Researcher: The target is ribosome-binding factor A: MSKKRSSPNRNVQIADQIQRDLSELIMREVKDPRIGIVTIQSVELTPDYAHAKVYFTALTGNPADTQEALNHAAGHLHNLLFKRLHIHTVPTLHFHYDQTIEKAVAMSRLIDEANATRAKDD

The starting minibinder is: SLFSEEFRNALRIFRDIVRDPGASKKEKEKAAREARKIIRKFGPNSPEGIIARAFLQFVEFTGGKDERKRKPLLDLLEELLAQ

Predicted structure:
């Protein structure tokens, strides 16, 4: 069998697969009421594939409570992911909330307020 | 405003599906196509893309039938449309 010497995107491919599978598993399998509507933004794997930092957005509920609940469920989610992926190494999961939506809303409001003030002054 | 009128129209489509547990498979598929258009246009990690992905995940992974997820998603969509 001819092997390519490297696949520079293997880490990215595994991270993308984990992102897709966690999105489904969290939506379907996790019952903790502290976890509302979440979107998995990205997954960062360590070079040895032992750990995954999972960035998420909590669209509902308190982000800090959601992060605590997801990290509490991390062992359960790891087991579900292991059964689903059938790979030799499934990383330990560490969930971190992502402030992208809050930052975008805050920036949009600052721009709208600045434009309204500028229009009045003109 | 925070969101374009194109995205606000998509939000109305998402809300109509989420609030109707009797929505047909064809209606859900049409709304899912709309969600994918939003994700392509705005990017999957934009605010618009994140919201569209949440809707798409609800429809595809629960069939639009998980009441634990329906209510909070509907409340979110209504709040966004009220702005």
């Amino acid at each position: 069998m001819s092997k390519k010497r490297s696949s520079p995107n293997r880490n990215v491919q595994i991270a993308d697969q984990i992102q897709r599978d966690l999105s489904e598993l969290i939506m379907r399998e996790v019952k903790d009421p502290r976890i509302g509507i979440v979107t998995i933004q990205s997954v960062e794997l360590t070079p040895d594939y032992a750990h995954a930092k999972v960035y998420f957005t909590a669209l509902t509920g308190n982000p800090a409570d959601t992060q605590e609940a997801l990290n509490h469920a991390a062992g359960h989610l790891h087991n579900l992911l292991f059964k689903r992926l059938h790979i030799h190494t499934v990383p330990t999961l560490h969930f971190h909330y992502d402030q992208t939506i809050e930052k975008a809303v805050a920036m949009s409001r600052l721009i709208d307020e600045a434009n309204a003030t500028r229009a009045k002054d003109d | 405003s925070l969101f374009s009128e194109e995205f606000r129209n998509a939000l109305r489509i998402f809300r109509d599906i989420v609030r109707d547990p009797g929505a047909s498979k064809k209606e859900k598929e049409k709304a899912a196509r709309e969600a994918r258009k939003i994700i392509r246009k705005f990017g999957p990690n934009s605010p618009e893309g994140i919201i569209a992905r949440a809707f798409l995940q609800f429809v595809e992974f629960t069939g639009g039938k998980d009441e634990r997820k329906r209510k909070p998603l509907l409340d979110l969509l209504e709040e966004l449309l009220a702005q």

Where do they meet?

Modeller: Binder helices 3 and 4 lie across the target's strands and loops around Ile37, Thr39 and Leu59, flanked by target helices bearing Met27 and Ile101. All structures and effects here are computed, not measured, and real binding may differ.

Researcher: I'll name mutations on the binder and their contacts on the target. Pro47 touches target Ala104, while Phe61 covers Ser23, Glu24, Met27 and Arg28. Does Pro47 to Phe with Phe61 to Gly gain or lose affinity?

Modeller: It loses predicted affinity. Phe47 reaches target Ile101 and Val105, but Gly61 only grazes Arg28. Removing the broad ring at 61 probably costs packing, though neither mutation is isolated.

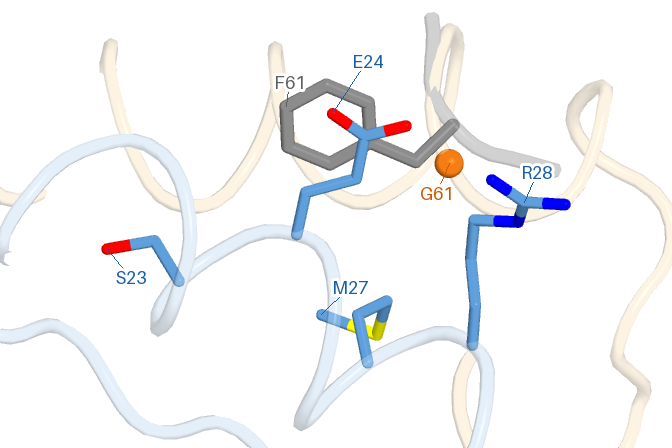
Phe61 to Gly, old side chain gray and new orange, with target Ser23, Glu24, Met27 and Arg28 in blue. Throughout, dashed lines are the polar contacts of just the one model drawn; the text counts only contacts that most of the models share.

Researcher: Ile50 nestles among target Thr39, Leu59 and Ile101, Arg53 hydrogen-bonds to Ile40's backbone, and Phe61 and Thr62 meet Met27. With Ile50 to Ser, Arg53 to His, Phe61 to Leu and Thr62 to Leu, is the binder less sticky?

Modeller: No, it is predicted to be about equally sticky, so the start stays. Ser50 hydrogen-bonds to target Gln41, His53 makes little contact, and the leucines touch Glu24 and Met27. Added packing by binder Gln57 and Leu76 may offset the losses.

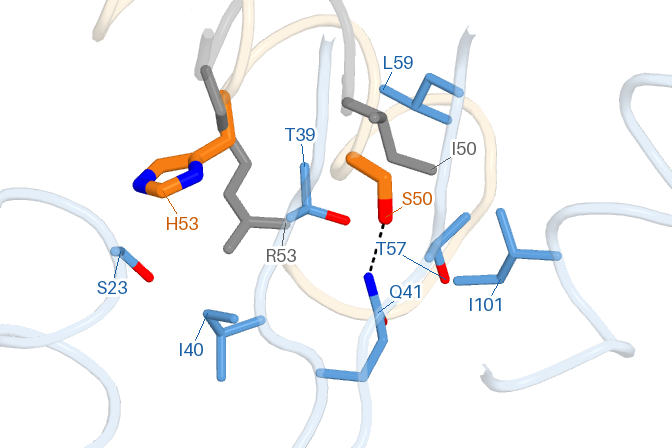
Ile50 to Ser and Arg53 to His, with target Thr39, Ile40, Gln41 and Ile101.

Researcher: Phe58 grazes target Met27, which Phe61 covers. Does Phe58 to Leu with Phe61 to Leu undermine the running best?

Modeller: Yes, predicted binding falls, and no reliable pose emerges. The previous design tolerates Leu61, so suspicion falls on losing Phe58, although the accompanying mutations differ.

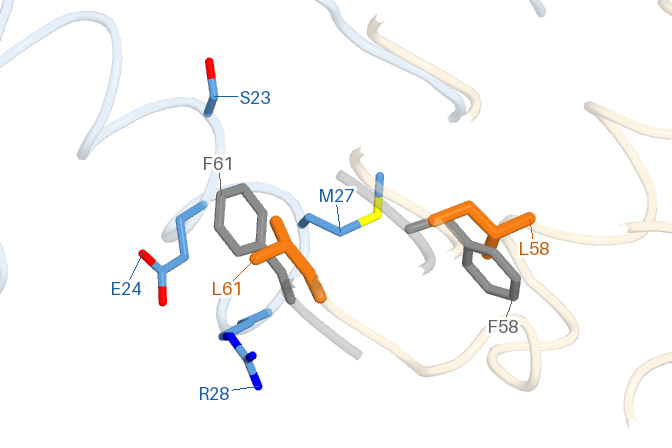
Phe61 to Leu and Phe58 to Leu, with target Glu24 and Met27.

Researcher: Gln57 brushes target Ser23, Met27 and Val38, and Leu73 rests on Ile37. Does Gln57 to Val with Leu73 to Ile make a weaker or stronger partner?

Modeller: Weaker, the prediction suggests, with no dependable contacts to inspect. Both replacements branch close to the backbone, which may suit these helices poorly.

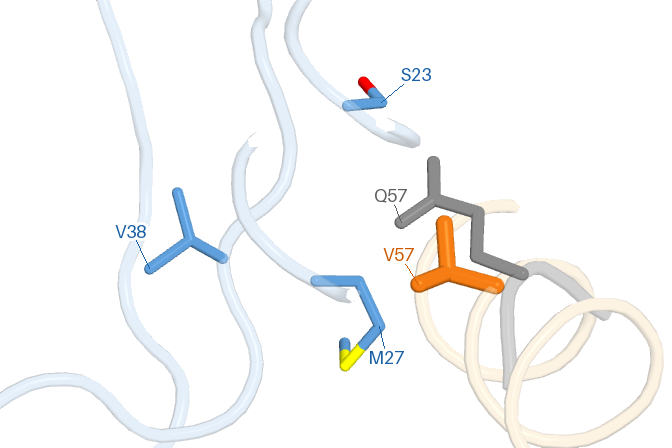
Gln57 to Val, with target Ser23, Met27 and Val38.

Researcher: Arg53 touches target Thr39, Phe61 touches Arg28, and Arg68 sits near the similarly charged Lys31. Should Arg53 to Asp, Phe61 to Arg and Arg68 to Leu keep, gain or lose binding?

Modeller: They are expected to lose a great deal. The placement is uncertain, but Arg61 might both sacrifice aromatic packing and repel target Arg28.

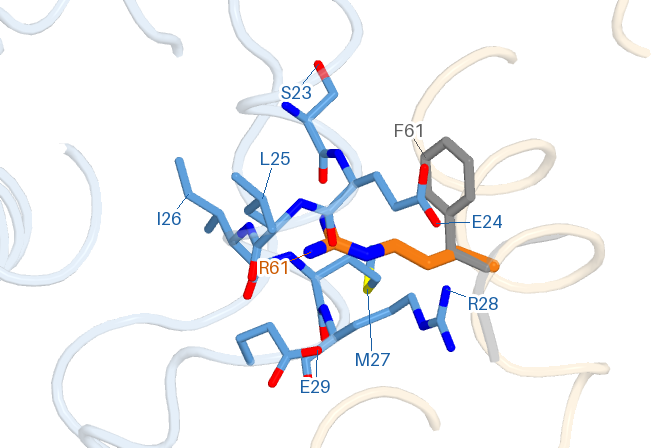
Phe61 to Arg, laid onto the earlier pose, with target Glu24, Met27 and Arg28.

Researcher: Will Ile50 to Leu, Gln57 to Ala and Arg68 to Glu engage the target more strongly? The old residues lie by target Thr39, Val38 and Lys31, respectively.

Modeller: No, far less strongly in the prediction, without a trustworthy pose. Any relief of charge repulsion seems outweighed, perhaps by reshaping position 50 or shortening 57.

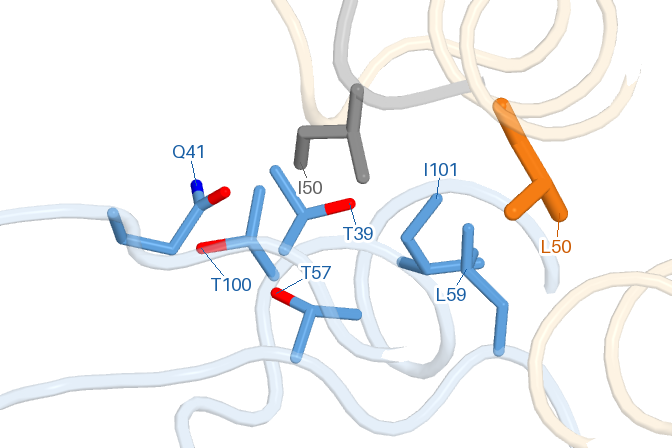
Ile50 to Leu, laid onto the earlier pose, with target Thr39, Leu59 and Ile101.

Researcher: Ala54 scarcely reaches target Met27, Ile37, Thr39 and Leu59, while Pro72 contacts Ile37 and Thr60. Does Ala54 to His with Pro72 to Ala gain or lose affinity?

Modeller: It gains greatly in predicted affinity and becomes the running best. His54 packs among target Ile37, Thr39, Thr57 and Leu59, hydrogen-bonding to the Ile37 and Leu59 backbones. Binder Gln57 now bonds to target Val38's backbone, and Ala72 keeps the Thr60 contact. Histidine seems to fill an underused space, while removing proline may steady helix 4.

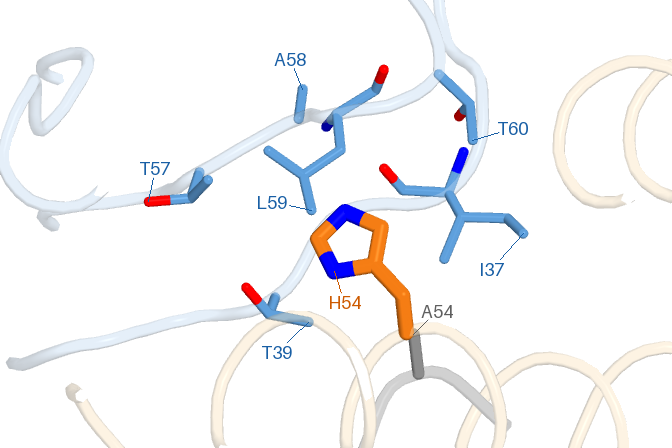
Ala54 to His, with target Ile37, Thr39, Thr57 and Leu59.

Researcher: With His54 in that space and Arg68 now against target Pro33, do His54 to Ala and Arg68 to Trp make the binder less sticky?

Modeller: Yes, less sticky as modelled. Trp68 still touches Pro33, but Ala54 hardly reaches the target, and binder Gln57 loses its backbone bond. That supports a role for His54, which stays.

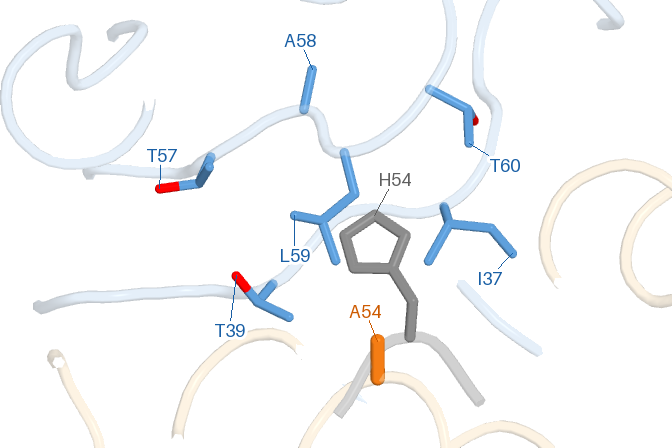
His54 to Ala, with target Ile37, Thr39 and Leu59.

Researcher: Leu2 touches target Ser108, and Gln57 contacts Thr39 while bonding to Val38. Do Leu2 to Ser and Gln57 to Phe undermine the running best?

Modeller: Yes, predicted binding drops sharply, leaving no clear pose. A phenylalanine side chain cannot supply glutamine's hydrogen bond, a plausible cause, though Ser2 may contribute.

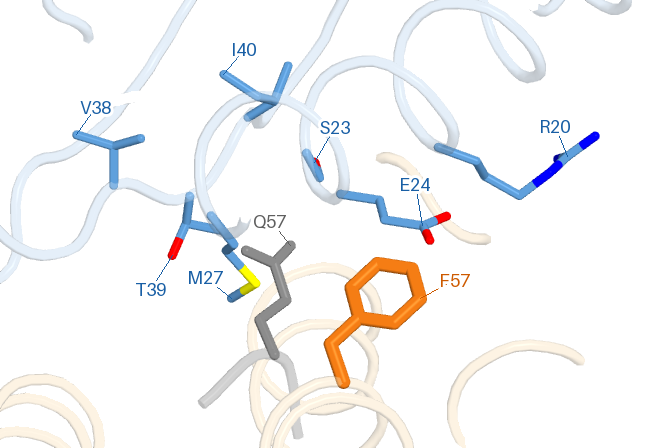
Gln57 to Phe, with target Met27, Val38 and Thr39.

Researcher: Asn45 lies against target Gln41, and Leu73 against Ile37 and Thr60. Is the design with Asn45 to Tyr and Leu73 to Met a weaker or stronger partner?

Modeller: Much weaker, by prediction. Tyr45 adds a bond to target Gln41's backbone, and Met73 keeps Ile37 but loses Thr60. These modest changes don't explain so large a drop.

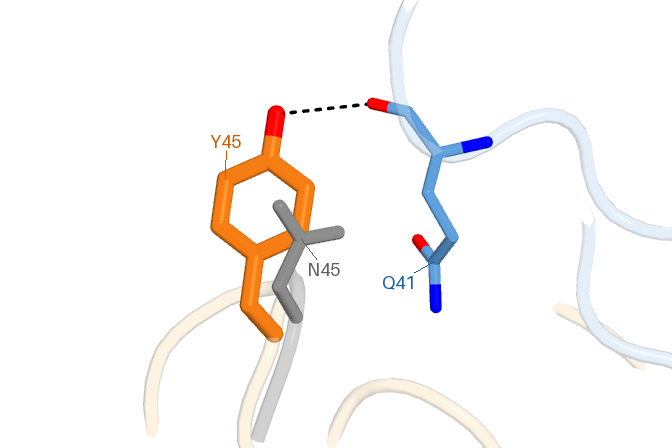
Asn45 to Tyr, with target Gln41.

Researcher: Leu2 meets target Ser108; Ile50 meets Gln41, Thr57, Leu59 and Ile101; Arg53 meets Thr39 and Ile40. Should Leu2 to Tyr, Ile50 to Ala and Arg53 to Met keep, gain or lose binding?

Modeller: They are expected to gain, and all three join the running best. The pose shifts: Tyr2 spreads over target Ala104, Met107, Ser108 and Ile111, Ala50 retains only Ile101, and Met53 lies on Thr39 and Gln41. Binder Asn45 gains a bond to target Ser42, while His54 loses both backbone bonds. The smaller residue at 50 may let the binder resettle while tyrosine covers a largely nonpolar helix face.

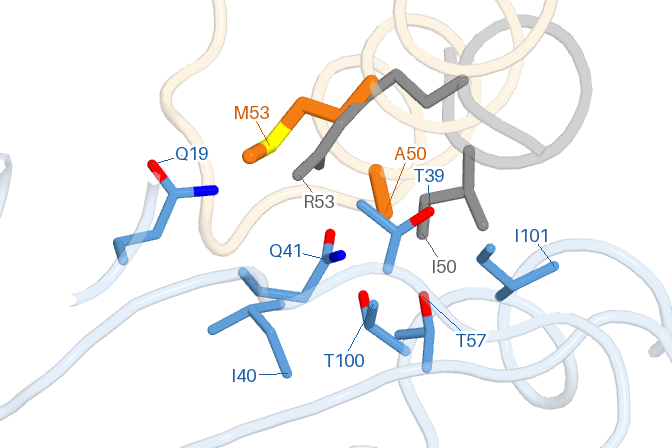
Ile50 to Ala and Arg53 to Met, with target Thr39, Gln41 and Ile101.

Researcher: Now Met53 touches target Thr39 and Gln41, Gln57 touches Met27 and Val38, and Ala72 and Leu73 share Leu59. Will Met53 to Leu, Gln57 to Phe, Ala72 to Ile and Leu73 to Phe strengthen engagement?

Modeller: No, computed engagement is far weaker, and the pose is unresolved. Extra bulk may crowd target Leu59, and position 57 again loses its hydrogen-bonding side chain.

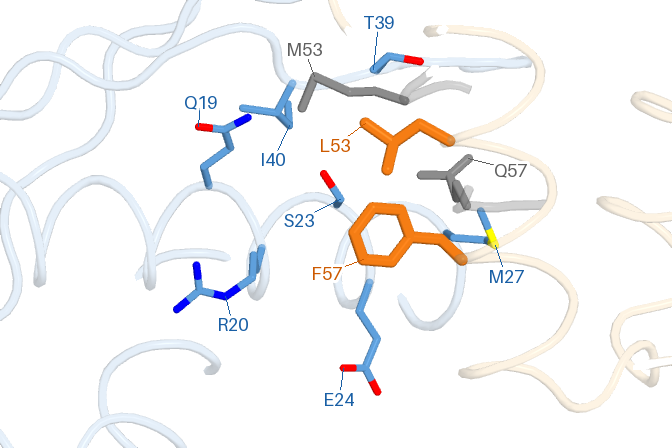
Gln57 to Phe and Met53 to Leu, with target Ser23, Met27 and Thr39.

Researcher: Pro47 rests on target Ala104, and Met53 on Thr39 and Gln41. Does Pro47 to Thr with Met53 to Tyr gain or lose affinity?

Modeller: Predicted affinity falls steeply. Thr47 adds hydrogen bonds to target Thr100, but Tyr53 loses Gln41, and binder Asn45 loses its Ser42 bond. Flexible methionine may fit the strand better, or proline may set the shape of the helix's start.

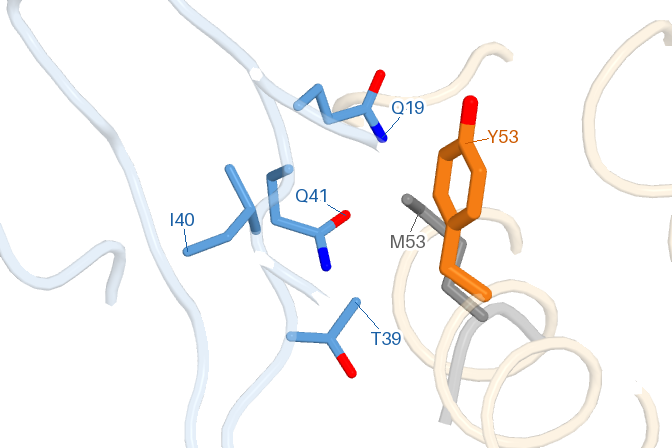
Met53 to Tyr, with target Thr39, Ile40 and Gln41.

Researcher: Lys26 has no lasting target contact, and Arg68 skims target Ile37. With Lys26 to Arg and Arg68 to Glu, is the binder less sticky?

Modeller: No, it is modelled as about equally sticky, and neither is kept. Arg26 stays out of the interface and Glu68 touches target Thr60, suggesting that charge at 68 matters little in this pose.

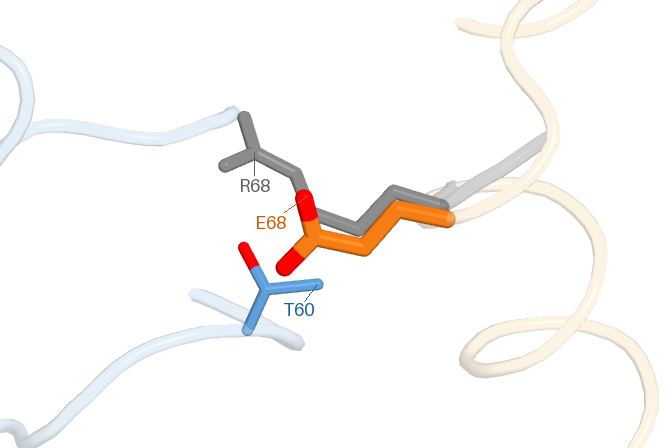
Arg68 to Glu, with target Thr60 and the old binder laid onto the new pose.

Researcher: Lys69 touches target Ile37, while Gln83 bonds to Ser108 and touches Asp112. Binder Lys28 and Asp75 lack steady contacts. Do Lys28 to Leu, Lys69 to Tyr, Asp75 to Glu and Gln83 to Met undermine the running best?

Modeller: No, they build on its predicted binding, and all four carry forward. Tyr69 spans target Met27, Ile37 and Leu59, Met83 lies along Val105, Ser108 and Arg109, and binder Gln57 adds a bond to Thr39. Leu28 and Glu75 remain without steady contacts, so broader hydrophobic packing at 69 and 83 is the likelier explanation.

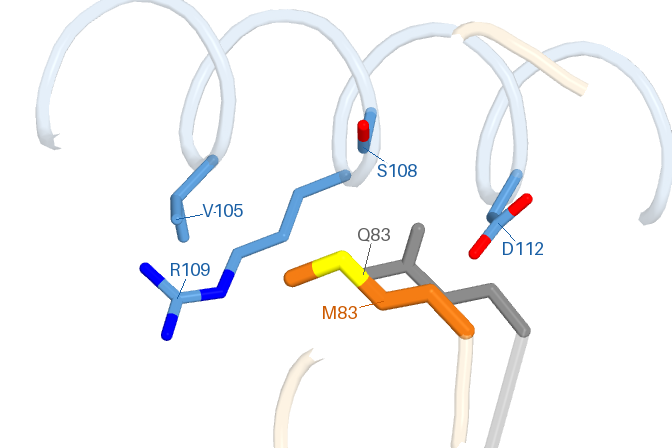
Gln83 to Met, with target Val105, Ser108, Arg109 and Asp112.

Researcher: Asn45 bonds to target Ser42, Ser46 grazes Thr100, and Ala50 touches Ile101. Do Asn45 to Tyr, Ser46 to Asn and Ala50 to Thr make a weaker or stronger partner?

Modeller: Far weaker, the prediction suggests. Tyr45 bonds to target Glu44 and Thr50 to Gln41, yet binder Tyr2, Phe3 and His54 lose contact with Ile111, Ala104 and Val38, respectively. Local gains may disturb the wider fit. Both designs containing Tyr45 fare badly, though neither isolates it.

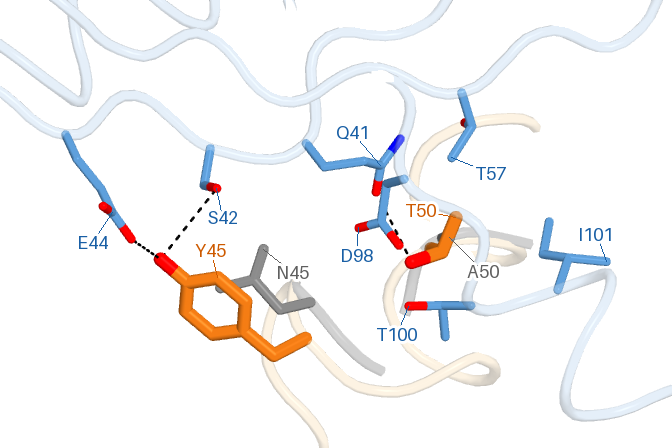
Ala50 to Thr and Asn45 to Tyr, with target Gln41, Ser42, Glu44 and Ile101.

Researcher: Phe3 sits on target Ala104, and Arg68 on Ile37. Will Phe3 to Gln with Arg68 to His engage the target more strongly?

Modeller: No, less strongly as computed. His68 keeps target Ile37, but Gln3 merely brushes Ser108, binder Tyr2 loses Ala104, and Met83 loses Arg109. Phe3 may help seat both binder ends against that helix.

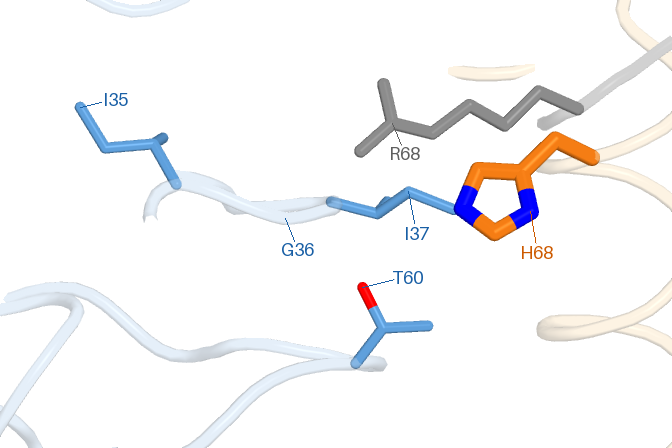
Arg68 to His, with target Ile37 and Thr60.

Researcher: Which design is best overall?

Modeller: The one combining Leu2 to Tyr, Lys28 to Leu, Ile50 to Ala, Arg53 to Met, Ala54 to His, Lys69 to Tyr, Pro72 to Ala, Asp75 to Glu and Gln83 to Met. It is predicted to bind far better than the start, with a confidently modelled interface: SYFSEEFRNALRIFRDIVRDPGASKKELEKAAREARKIIRKFGPNSPEGAIAMHFLQFVEFTGGKDERYRKALLELLEELLAM

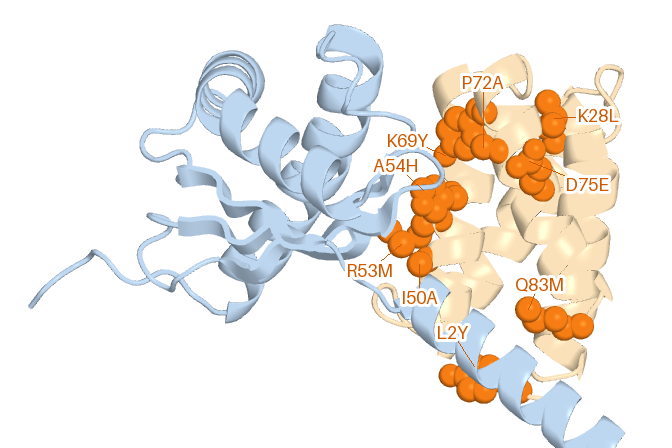
The final complex, target pale blue and binder pale orange, with side chains that differ from the start as orange spheres.

Researcher: What does this target want from a binder?

Modeller: At the centre, the predictions favor side chains that both pack and hydrogen-bond: His54 bonding to target Thr39 and Thr57, and Gln57 to Val38's backbone and Thr39. Around them, they favor aromatic or hydrophobic cover: Phe61 by target Met27, Tyr69 across Met27, Ile37 and Leu59, and Tyr2, Phe3 and Met83 along the helix bearing Ala104 and Ser108. Small residues at binder positions 50 and 72, flexible Met53, and Asn45 bonding to target Ser42 complete the fit.

They disfavor replacing binder Gln57, shrinking His54, putting glycine or arginine at 61 or glutamine at 3, and placing tyrosine at 45 or 53. Every design that changes Leu73 also fares worse. Because the mutations come in groups, these preferences remain inferences, but extra hydrogen bonds alone do not ensure stronger predicted binding.